# Designing a minibinder against a DUF6504 domain

A tryptophan on a short helix, with a second tryptophan right beside it, marks this site on a DUF6504 domain-containing protein from an Actinomycetota bacterium. Arginines and neighbouring strands surround the pair. The binder is a helical protein of 85 residues.

Target: MRSQSNLTVITNNAGVPTEFKLGTKNFQVIKILEFWRARTNWWRTGITTERKIWRVAAKSAQQEIVIEICYDSELAQWQLIRKLAQ

Starting binder: GEELSPEAERFVERIARRLRPEFYRAARRAGIPREEREGSFREFKYELRDLVREEGSPVRGLRALASELSDPEFRRYVRAVAAAQ

Computed backbone of the complex, before any changes:
């Protein structure tokens, strides 16, 4: 279990992430690799808030990364949930 | 991005397959919408995988997972599966 990180995310009109800030770096989403809906942690707490999870390839001036970011509808916040190996 | 050994990955996949029906039953008891159950199981598998990695042992990871479950029938099932390993 690890702490969640709040994330600043910009979306298009359909709510799809297009940019985000991670630390001091701005990233442009270059490809949506996957999208799914889940109810995470309900099996521990019983709380049933929808989470939308986006796996994206993104780039900054210095690097390309693959990450999974989540929109939590209860908190109305974007969160980083996993960084994937590249 | 720490990886599991191939043996631990096979364990996680085998156990996940065995747990899936009971997970779906627990999800239905918790009122999880049908269209969100597959994605929820996907996240549950990531959690099993993380616990196996963190505990350094597949069986200990599975026991750690069981201890965190709120649904008593699912918790009992997962504990029984762990004991059979």
């Amino acid at each position: 279990m690890r702490s969640q990180s709040n994330l600043t995310v910009i979306t298009n009109n359909a709510g799809v992430p297009t940019e985000f800030k991670l630390g001091t770096k701005n990233f442009q989403v270059i490809k949506i690799l996957e999208f799914w809906r889940a109810r995470t942690n309900w099996w521990r707490t019983g709380i049933t808030t929808e989470r939308k999870i986006w796996r994206v390839a993104a780039k900054s001036a210095q690097q390309e990364i693959v990450i999974e970011i989540c929109y939590d509808s209860e908190l109305a916040q974007w969160q980083l949930i996993r960084k994937l190996a590249q | 991005g720490e990886e599991l050994s191939p043996e631990a990955e096979r364990f996680v996949e085998r156990i996940a397959r065995r747990l899936r029906p009971e997970f779906y039953r627990a999800a239905r008891r918790a009122g999880i919408p049908r269209e969100e159950r597959e994605g929820s199981f996907r996240e549950f598998k990531y959690e099993l995988r993380d616990l196996v990695r963190e505990e350094g042992s597949p069986v200990r990871g599975l026991r750690a997972l069981a201890s965190e479950l709120s649904d008593p029938e699912f918790r009992r099932y997962v504990r029984a599966v762990a004991a059979a390993q």

All structures and binding effects here are computed, reflecting how a model judges the interface, and none is measured. Each variant is compared with the reference, the best design up to that point.

## Ser40Leu

Binder Ser40, in the second helix, hydrogen-bonds to the backbone of target Arg39. Swap in Ser40Leu and the binder is predicted to end up weaker. No reliable pose emerges, but leucine has no hydroxyl for that bond and may be too bulky.

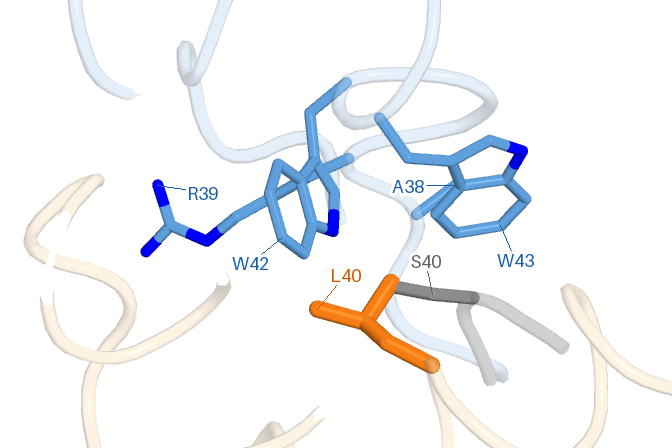
Ser40Leu near target Arg39, Trp42 and Trp43, with the old side chain gray, the new one orange and target residues blue. The close-ups each come from a single predicted structure, whose polar contacts are dashed; the description keeps to bonds found in a majority of the models.

## Arg42Phe/Glu68Asp

Binder Arg42 forms a salt bridge with target Glu34 and rests on Trp36, while binder Glu68, in the third helix, pairs with target Arg44. By the model's reckoning, this variant binds more weakly than the reference. Its placement is uncertain, and either the lost charge or the shortened acid could be responsible.

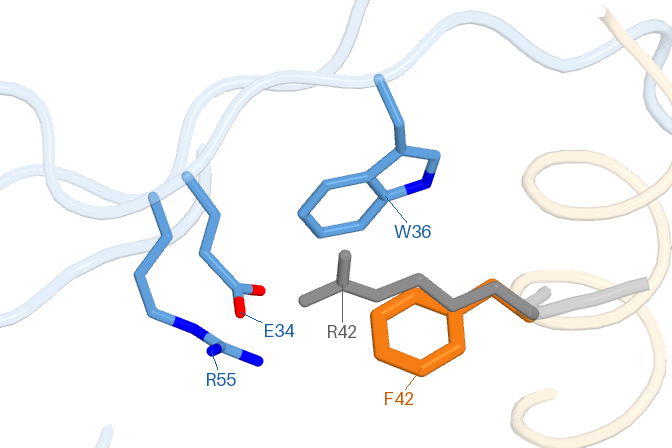
Arg42Phe beside target Glu34, Trp36 and Arg55.

## Arg42Trp

Binder Arg42 changes alone here; besides touching target Glu34 and Trp36, it lies near the like-charged Arg55. As for Arg42Trp, predicted binding ends up worse, without a dependable pose. The salt bridge plausibly outweighs any repulsion, and an aromatic ring cannot supply it.

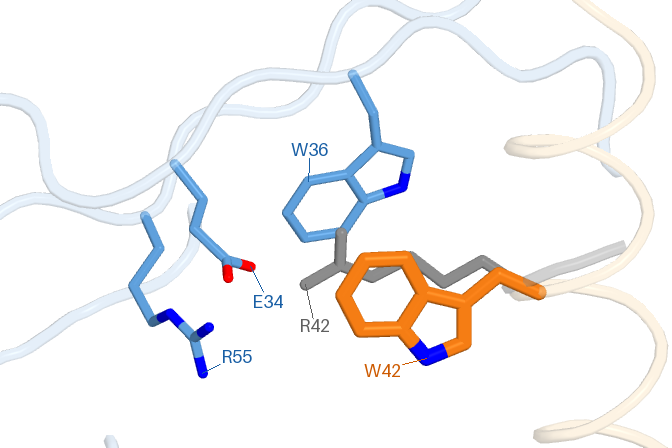
Arg42Trp with target Glu34, Trp36 and Arg55.

## Ile32Val

Binder Ile32, in the loop after the first helix, lies against target Arg39 and Trp42. Swap in Ile32Val and the modelled binding is about that of the reference, which stays. Valine keeps both contacts, so the extra carbon seems dispensable.

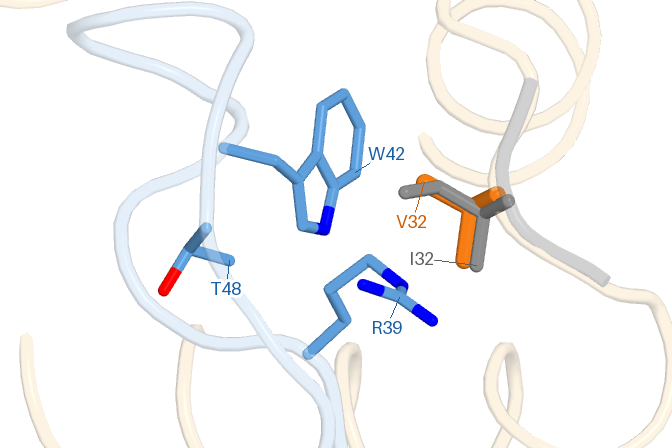
Ile32Val near target Arg39, Trp42 and Thr48.

## Glu47Asp

Binder Glu47, in the second helix, hydrogen-bonds to target Trp43 and pairs with Arg44. The model reckons Glu47Asp a weaker binder and cannot place it confidently. Aspartate keeps the charge but may be too short to serve both partners.

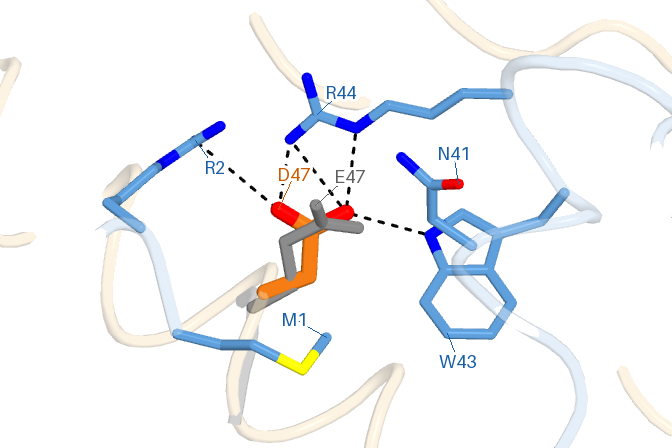
Glu47Asp among target Met1, Arg2, Trp43 and Arg44.

## Glu47Asp/Glu54Tyr

The same shortening of the acid facing target Trp43 and Arg44 now accompanies a replacement of binder Glu54, which only grazes target Arg2. As for this pair, expected binding is worse, again with no settled pose. Glu47Asp alone could account for that, leaving tyrosine's effect unknown.

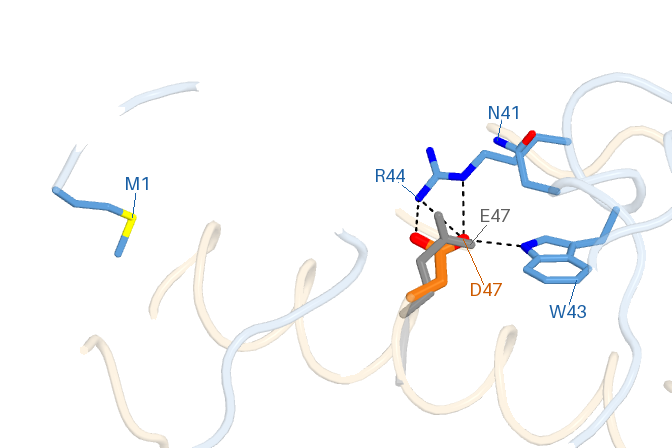
Glu47Asp near target Met1, Trp43 and Arg44.

## Ile32Leu

This variant returns to binder Ile32 and its contacts with target Arg39 and Trp42. Swap in Ile32Leu and predicted binding matches the reference, so isoleucine remains. Leucine touches the same residues, suggesting that exact branching matters little.

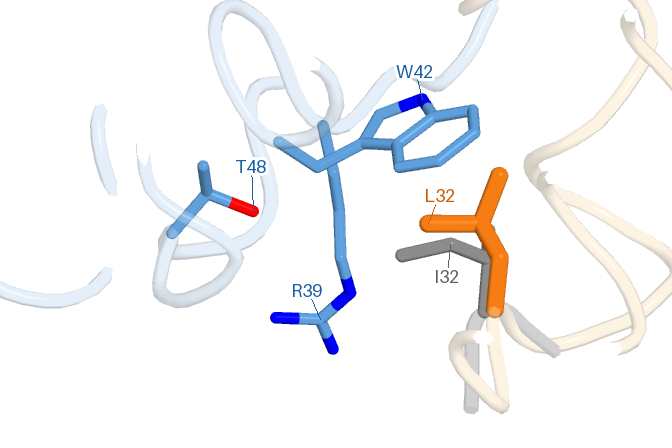
Ile32Leu beside target Arg39, Trp42 and Thr48.

## Glu36Ala

Binder Glu36, early in the second helix, pairs with target Arg39 but also sits near target Glu50. By the model's reckoning, Glu36Ala binds about as well as the reference, and it is not kept. Alanine merely brushes target Arg37, Ala38 and Arg39; losing the attraction and the repulsion together may cancel out.

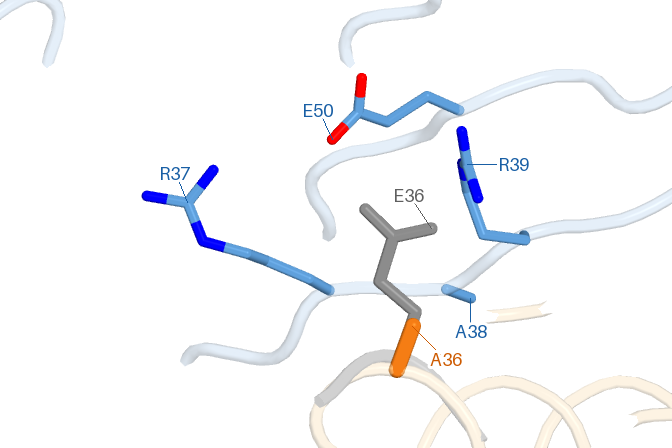
Glu36Ala with target Arg37, Ala38, Arg39 and Glu50.

## Glu43Val

Binder Glu43, in the second helix, hydrogen-bonds to target Trp36, pairs with Arg82 and lies on Thr40 and Ile53. As for Glu43Val, predicted binding ends up far better, and it becomes the reference.

Valine contacts target Met1, Thr40 and Trp43. Binder Gly39 gains a backbone hydrogen bond to target Trp36, and binder Tyr46 bonds to target Glu68, though binder Glu68 loses its bridge to target Arg44. This largely nonpolar patch probably suits a hydrophobic side chain better than a charge that must shed water.

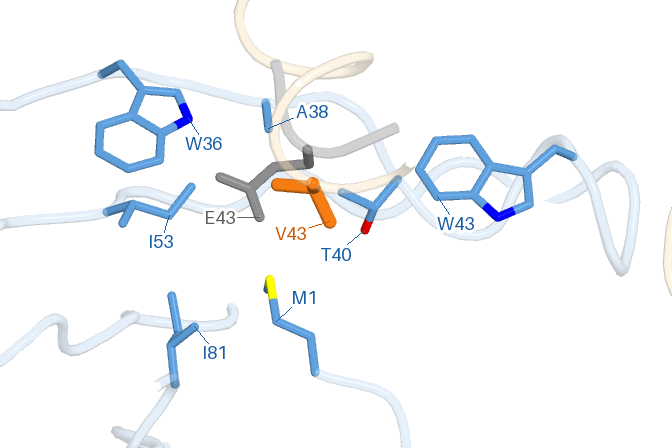
Glu43Val among target Met1, Trp36, Thr40, Trp43 and Ile53.

## Glu36Arg/Glu47Asn

Binder Glu36 pairs with target Arg39, while binder Glu47 engages target Trp43 and Arg44 and now touches Arg2. Swap in both replacements and the binder is predicted to be far weaker, with no trustworthy pose. Removing two acids and adding a positive charge likely suits this arginine-rich surface poorly, though their separate effects are unresolved.

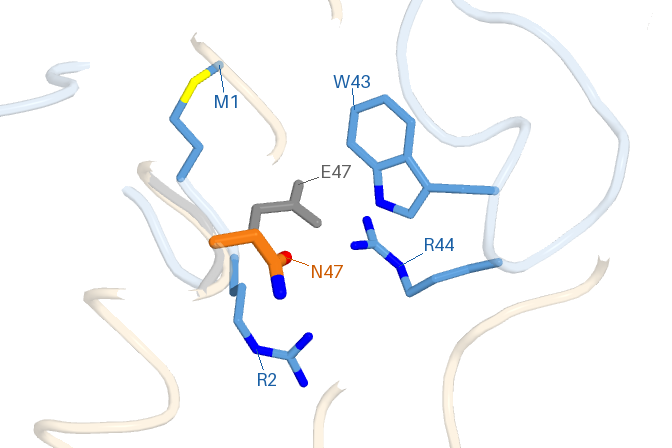
Glu47Asn, laid onto the earlier design's pose, near target Arg2, Trp43 and Arg44.

## Ala27His/Phe44Val

Binder Ala27, in the first helix, sits against target Trp42, and binder Phe44 against target Trp43. The model reckons this variant far weaker and finds no convincing placement. Histidine may crowd one tryptophan, valine may leave the other poorly covered, or both.

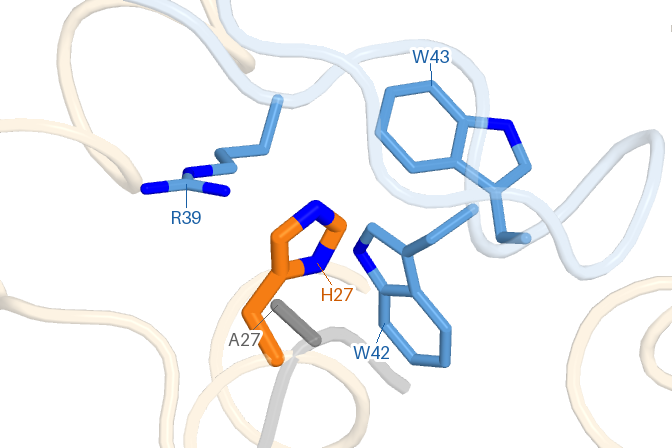
Ala27His near target Arg39, Trp42 and Trp43.

## Glu47Met

Binder Glu47, which touches target Arg2 and bonds to Trp43 and Arg44, gives way to an uncharged chain of similar length. As for Glu47Met, modelled binding ends up worse. Methionine still touches Trp43 and Arg44 but makes neither polar bond, and binder Leu51 and Glu68 lose hold of target Arg2. The position seems to need the carboxylate as well as the reach.

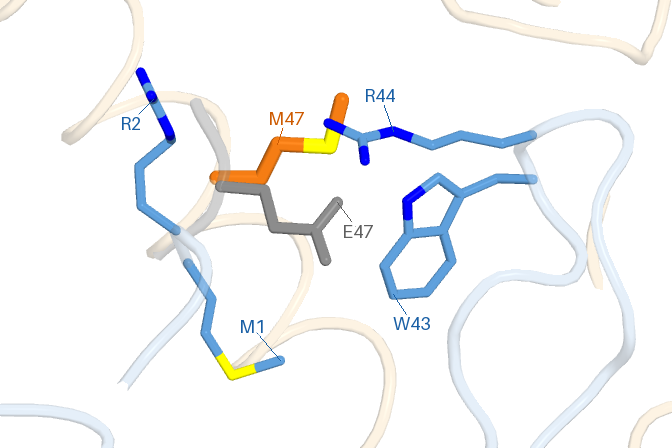
Glu47Met with target Met1, Arg2, Trp43 and Arg44.

## Val43Phe/Glu47Asp

Binder Val43 contacts target Met1, Thr40 and Trp43, one helical turn from binder Glu47 and its bridge to target Arg44. Swap in this pair and predicted binding weakens.

Phenylalanine reaches further, to target Ala38, Arg51 and Ile53, but binder Gly39 loses its bond to target Trp36. Aspartate bonds to target Trp43 and the Met1 backbone while missing Arg44. Since Glu47Asp is already unfavorable alone, phenylalanine cannot be judged separately.

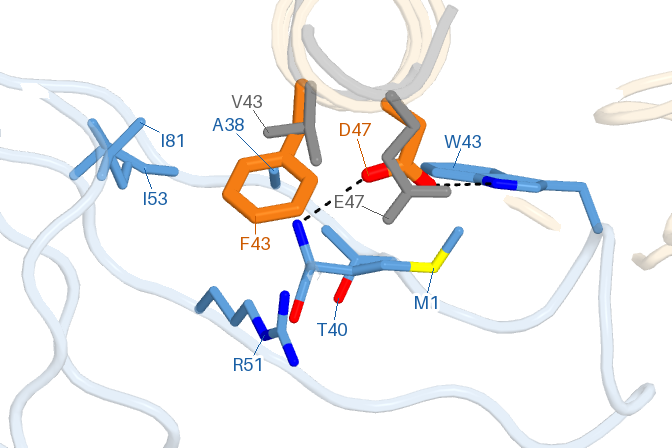
Val43Phe/Glu47Asp near target Met1, Thr40, Trp43, Arg51 and Ile53.

## Ser40Ala

This replacement removes just the hydroxyl that links binder Ser40 to the backbone of target Arg39. By the model's reckoning, Ser40Ala is a far weaker binder. Alanine makes only glancing contacts, binder Pro33 leaves target Arg39, and binder Glu47 and Asp50 leave target Arg2. With no added bulk to blame, the hydrogen bond appears to help seat the helix.

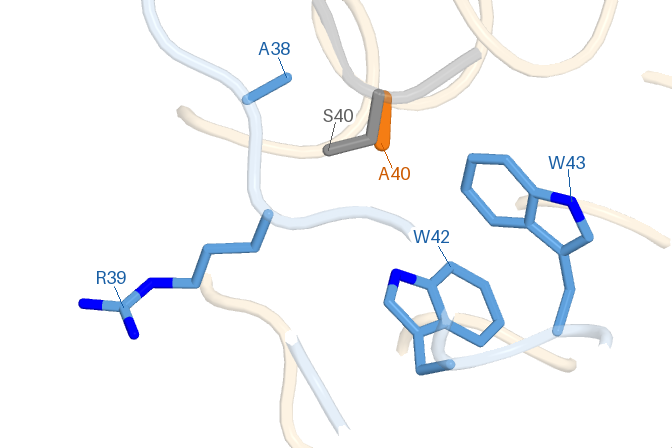
Ser40Ala among target Ala38, Arg39, Trp42 and Trp43.

## Glu54Leu

In the current reference, binder Glu54 forms a salt bridge with target Arg2. As for Glu54Leu, expected binding ends up worse. Leucine finds no lasting contact, so the likely cost is the lost charge pair.

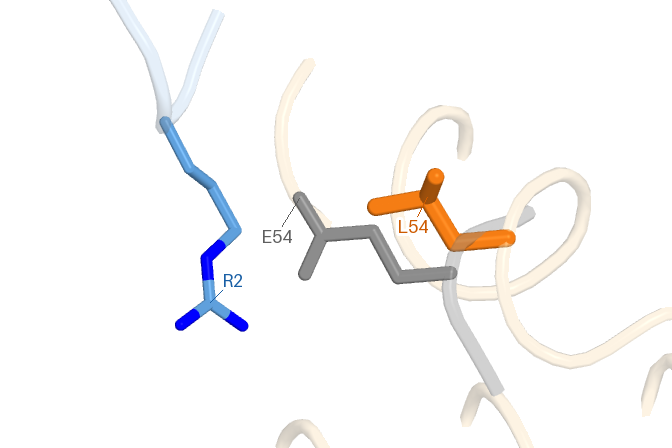
Glu54Leu beside target Arg2.

## Glu36Asp/Ser70Leu

Binder Glu36 pairs with target Arg39, and binder Ser70, in the loop after the third helix, hydrogen-bonds to the backbone of target Trp42 and Trp43. Swap in both replacements and the binder is predicted to be stronger, making this the new reference.

Aspartate retains the salt bridge. Leucine keeps the backbone-to-backbone bond with target Trp43 and trades the hydroxyl's bonds for packing against Arg44 and Thr45. That packing may help, but neither replacement is tested alone.

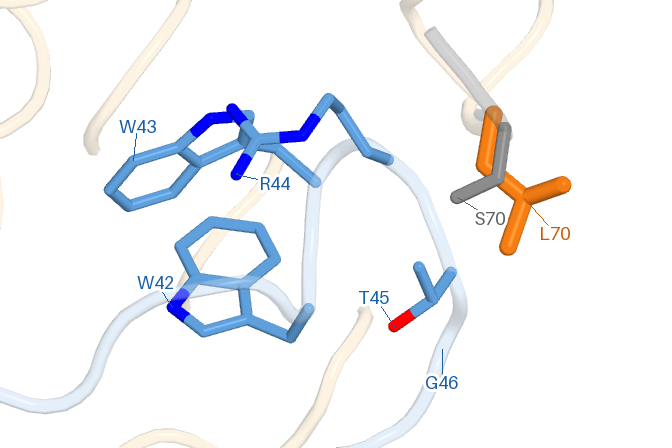
Ser70Leu near target Trp43, Arg44 and Thr45.

## Ala30Lys/Val43Met

Binder Ala30, in the first helix, touches target Trp42, and binder Val43 now touches target Thr40 and Trp43. The model reckons this variant a stronger binder, and it takes over as the reference.

Lysine stays against target Trp42 and adds a hydrogen bond to the Gly46 backbone, while methionine spans target Trp36, Thr40 and Ile53. Binder Asp50 gains a bond to the target Met1 backbone, although binder Gly39 loses its bond to target Trp36 and some contacts with Arg2 disappear. The extra reach of either side chain could explain the gain.

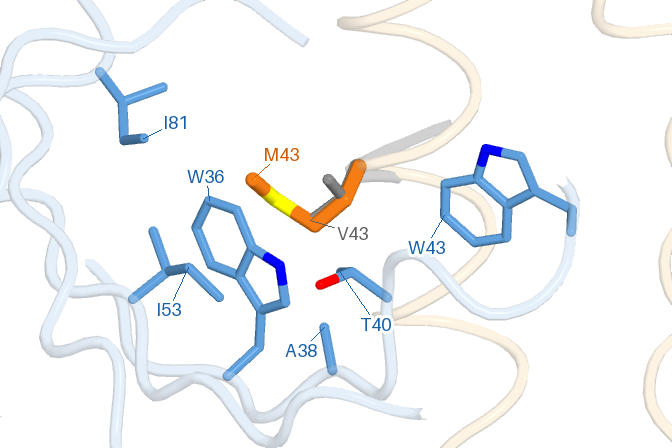
Val43Met among target Trp36, Thr40, Trp43 and Ile53.

## Ile32Gln/Glu68Lys

Binder Ile32 rests on target Arg39 and Trp42, and binder Glu68 again pairs with target Arg44. As for this variant, predicted binding ends up about the same, and the reference stands.

Glutamine preserves the packing and adds a hydrogen bond to target Thr48. Lysine touches target Arg44 without a salt bridge, and binder Asp50 releases target Met1. Both positions may be tolerant, or the effects may offset each other.

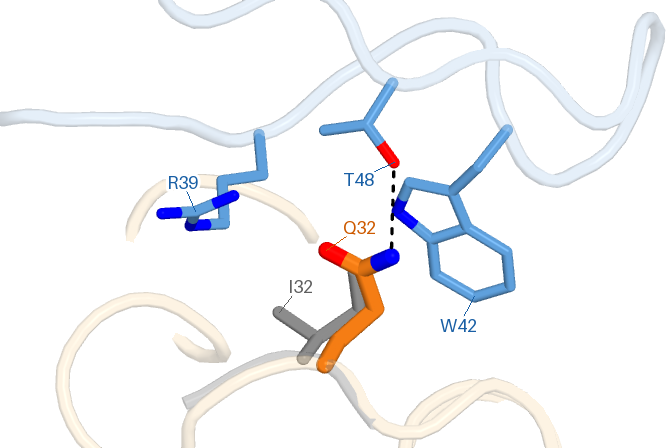
Ile32Gln with target Arg39, Trp42 and Thr48.

## Ser40Asn/Arg42Tyr

Binder Ser40 bonds to the target Arg39 backbone, and binder Arg42 engages target Glu34 and Trp36. Swap in this pair and modelled binding is far weaker.

Asparagine keeps the backbone bond and adds one to target Trp42, while tyrosine bonds to target Glu68 and Arg82 instead of Glu34. Binder Met43 loses target Trp36 and Thr40, and binder Tyr46 loses its bond to target Glu68. The new bonds seem to come at the cost of the helix's fit, and either replacement could be the cause.

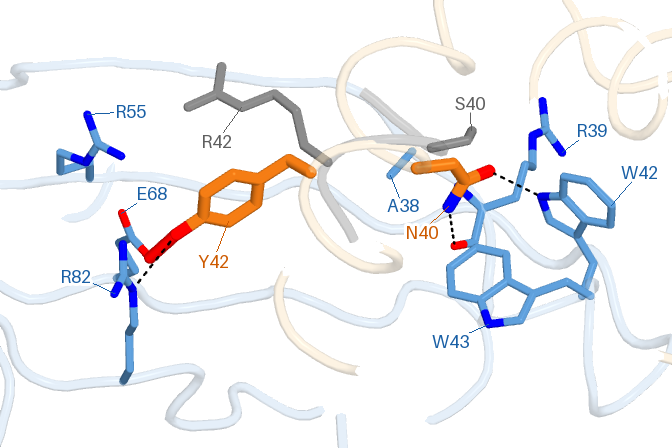
Ser40Asn/Arg42Tyr near target Arg39, Trp42, Glu68 and Arg82.

## What the target wants

The best design carries Ala30Lys/Glu36Asp/Glu43Met/Ser70Leu. It is predicted to bind far better than the start, with a confidently modelled interface.

Final binder: GEELSPEAERFVERIARRLRPEFYRAARRKGIPREDREGSFRMFKYELRDLVREEGSPVRGLRALASELLDPEFRRYVRAVAAAQ

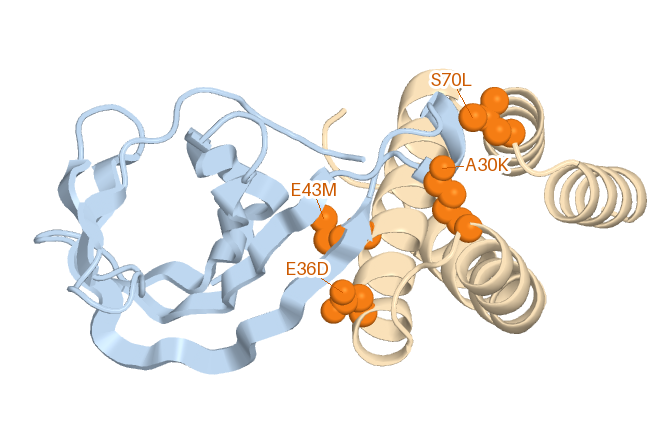
The final complex, with the target pale blue, the binder pale orange and side chains that differ from the start as orange spheres.

The predictions favor keeping target Trp42 and Trp43 enclosed, here by binder Phe23, Ala26, Ala27, Phe44 and Leu69. On the binder's second helix, they favor a small hydroxyl at Ser40 for the target Arg39 backbone, a positive Arg42 for target Glu34, and a full-length acid at Glu47 for target Trp43 and Arg44. Binder position 43 does best with a hydrophobic residue, valine or methionine, and an acid at position 54 helps when it reaches target Arg2.

Lys30 and Leu70 are worth retaining in the binder, though each is supported only alongside another replacement. Binder positions 32 and 36 allow some variation. The predictions argue against replacing Ser40, putting aromatics at 42, shortening or neutralizing Glu47, leaving an acid at 43, or combining a larger residue at 27 with a smaller one at 44.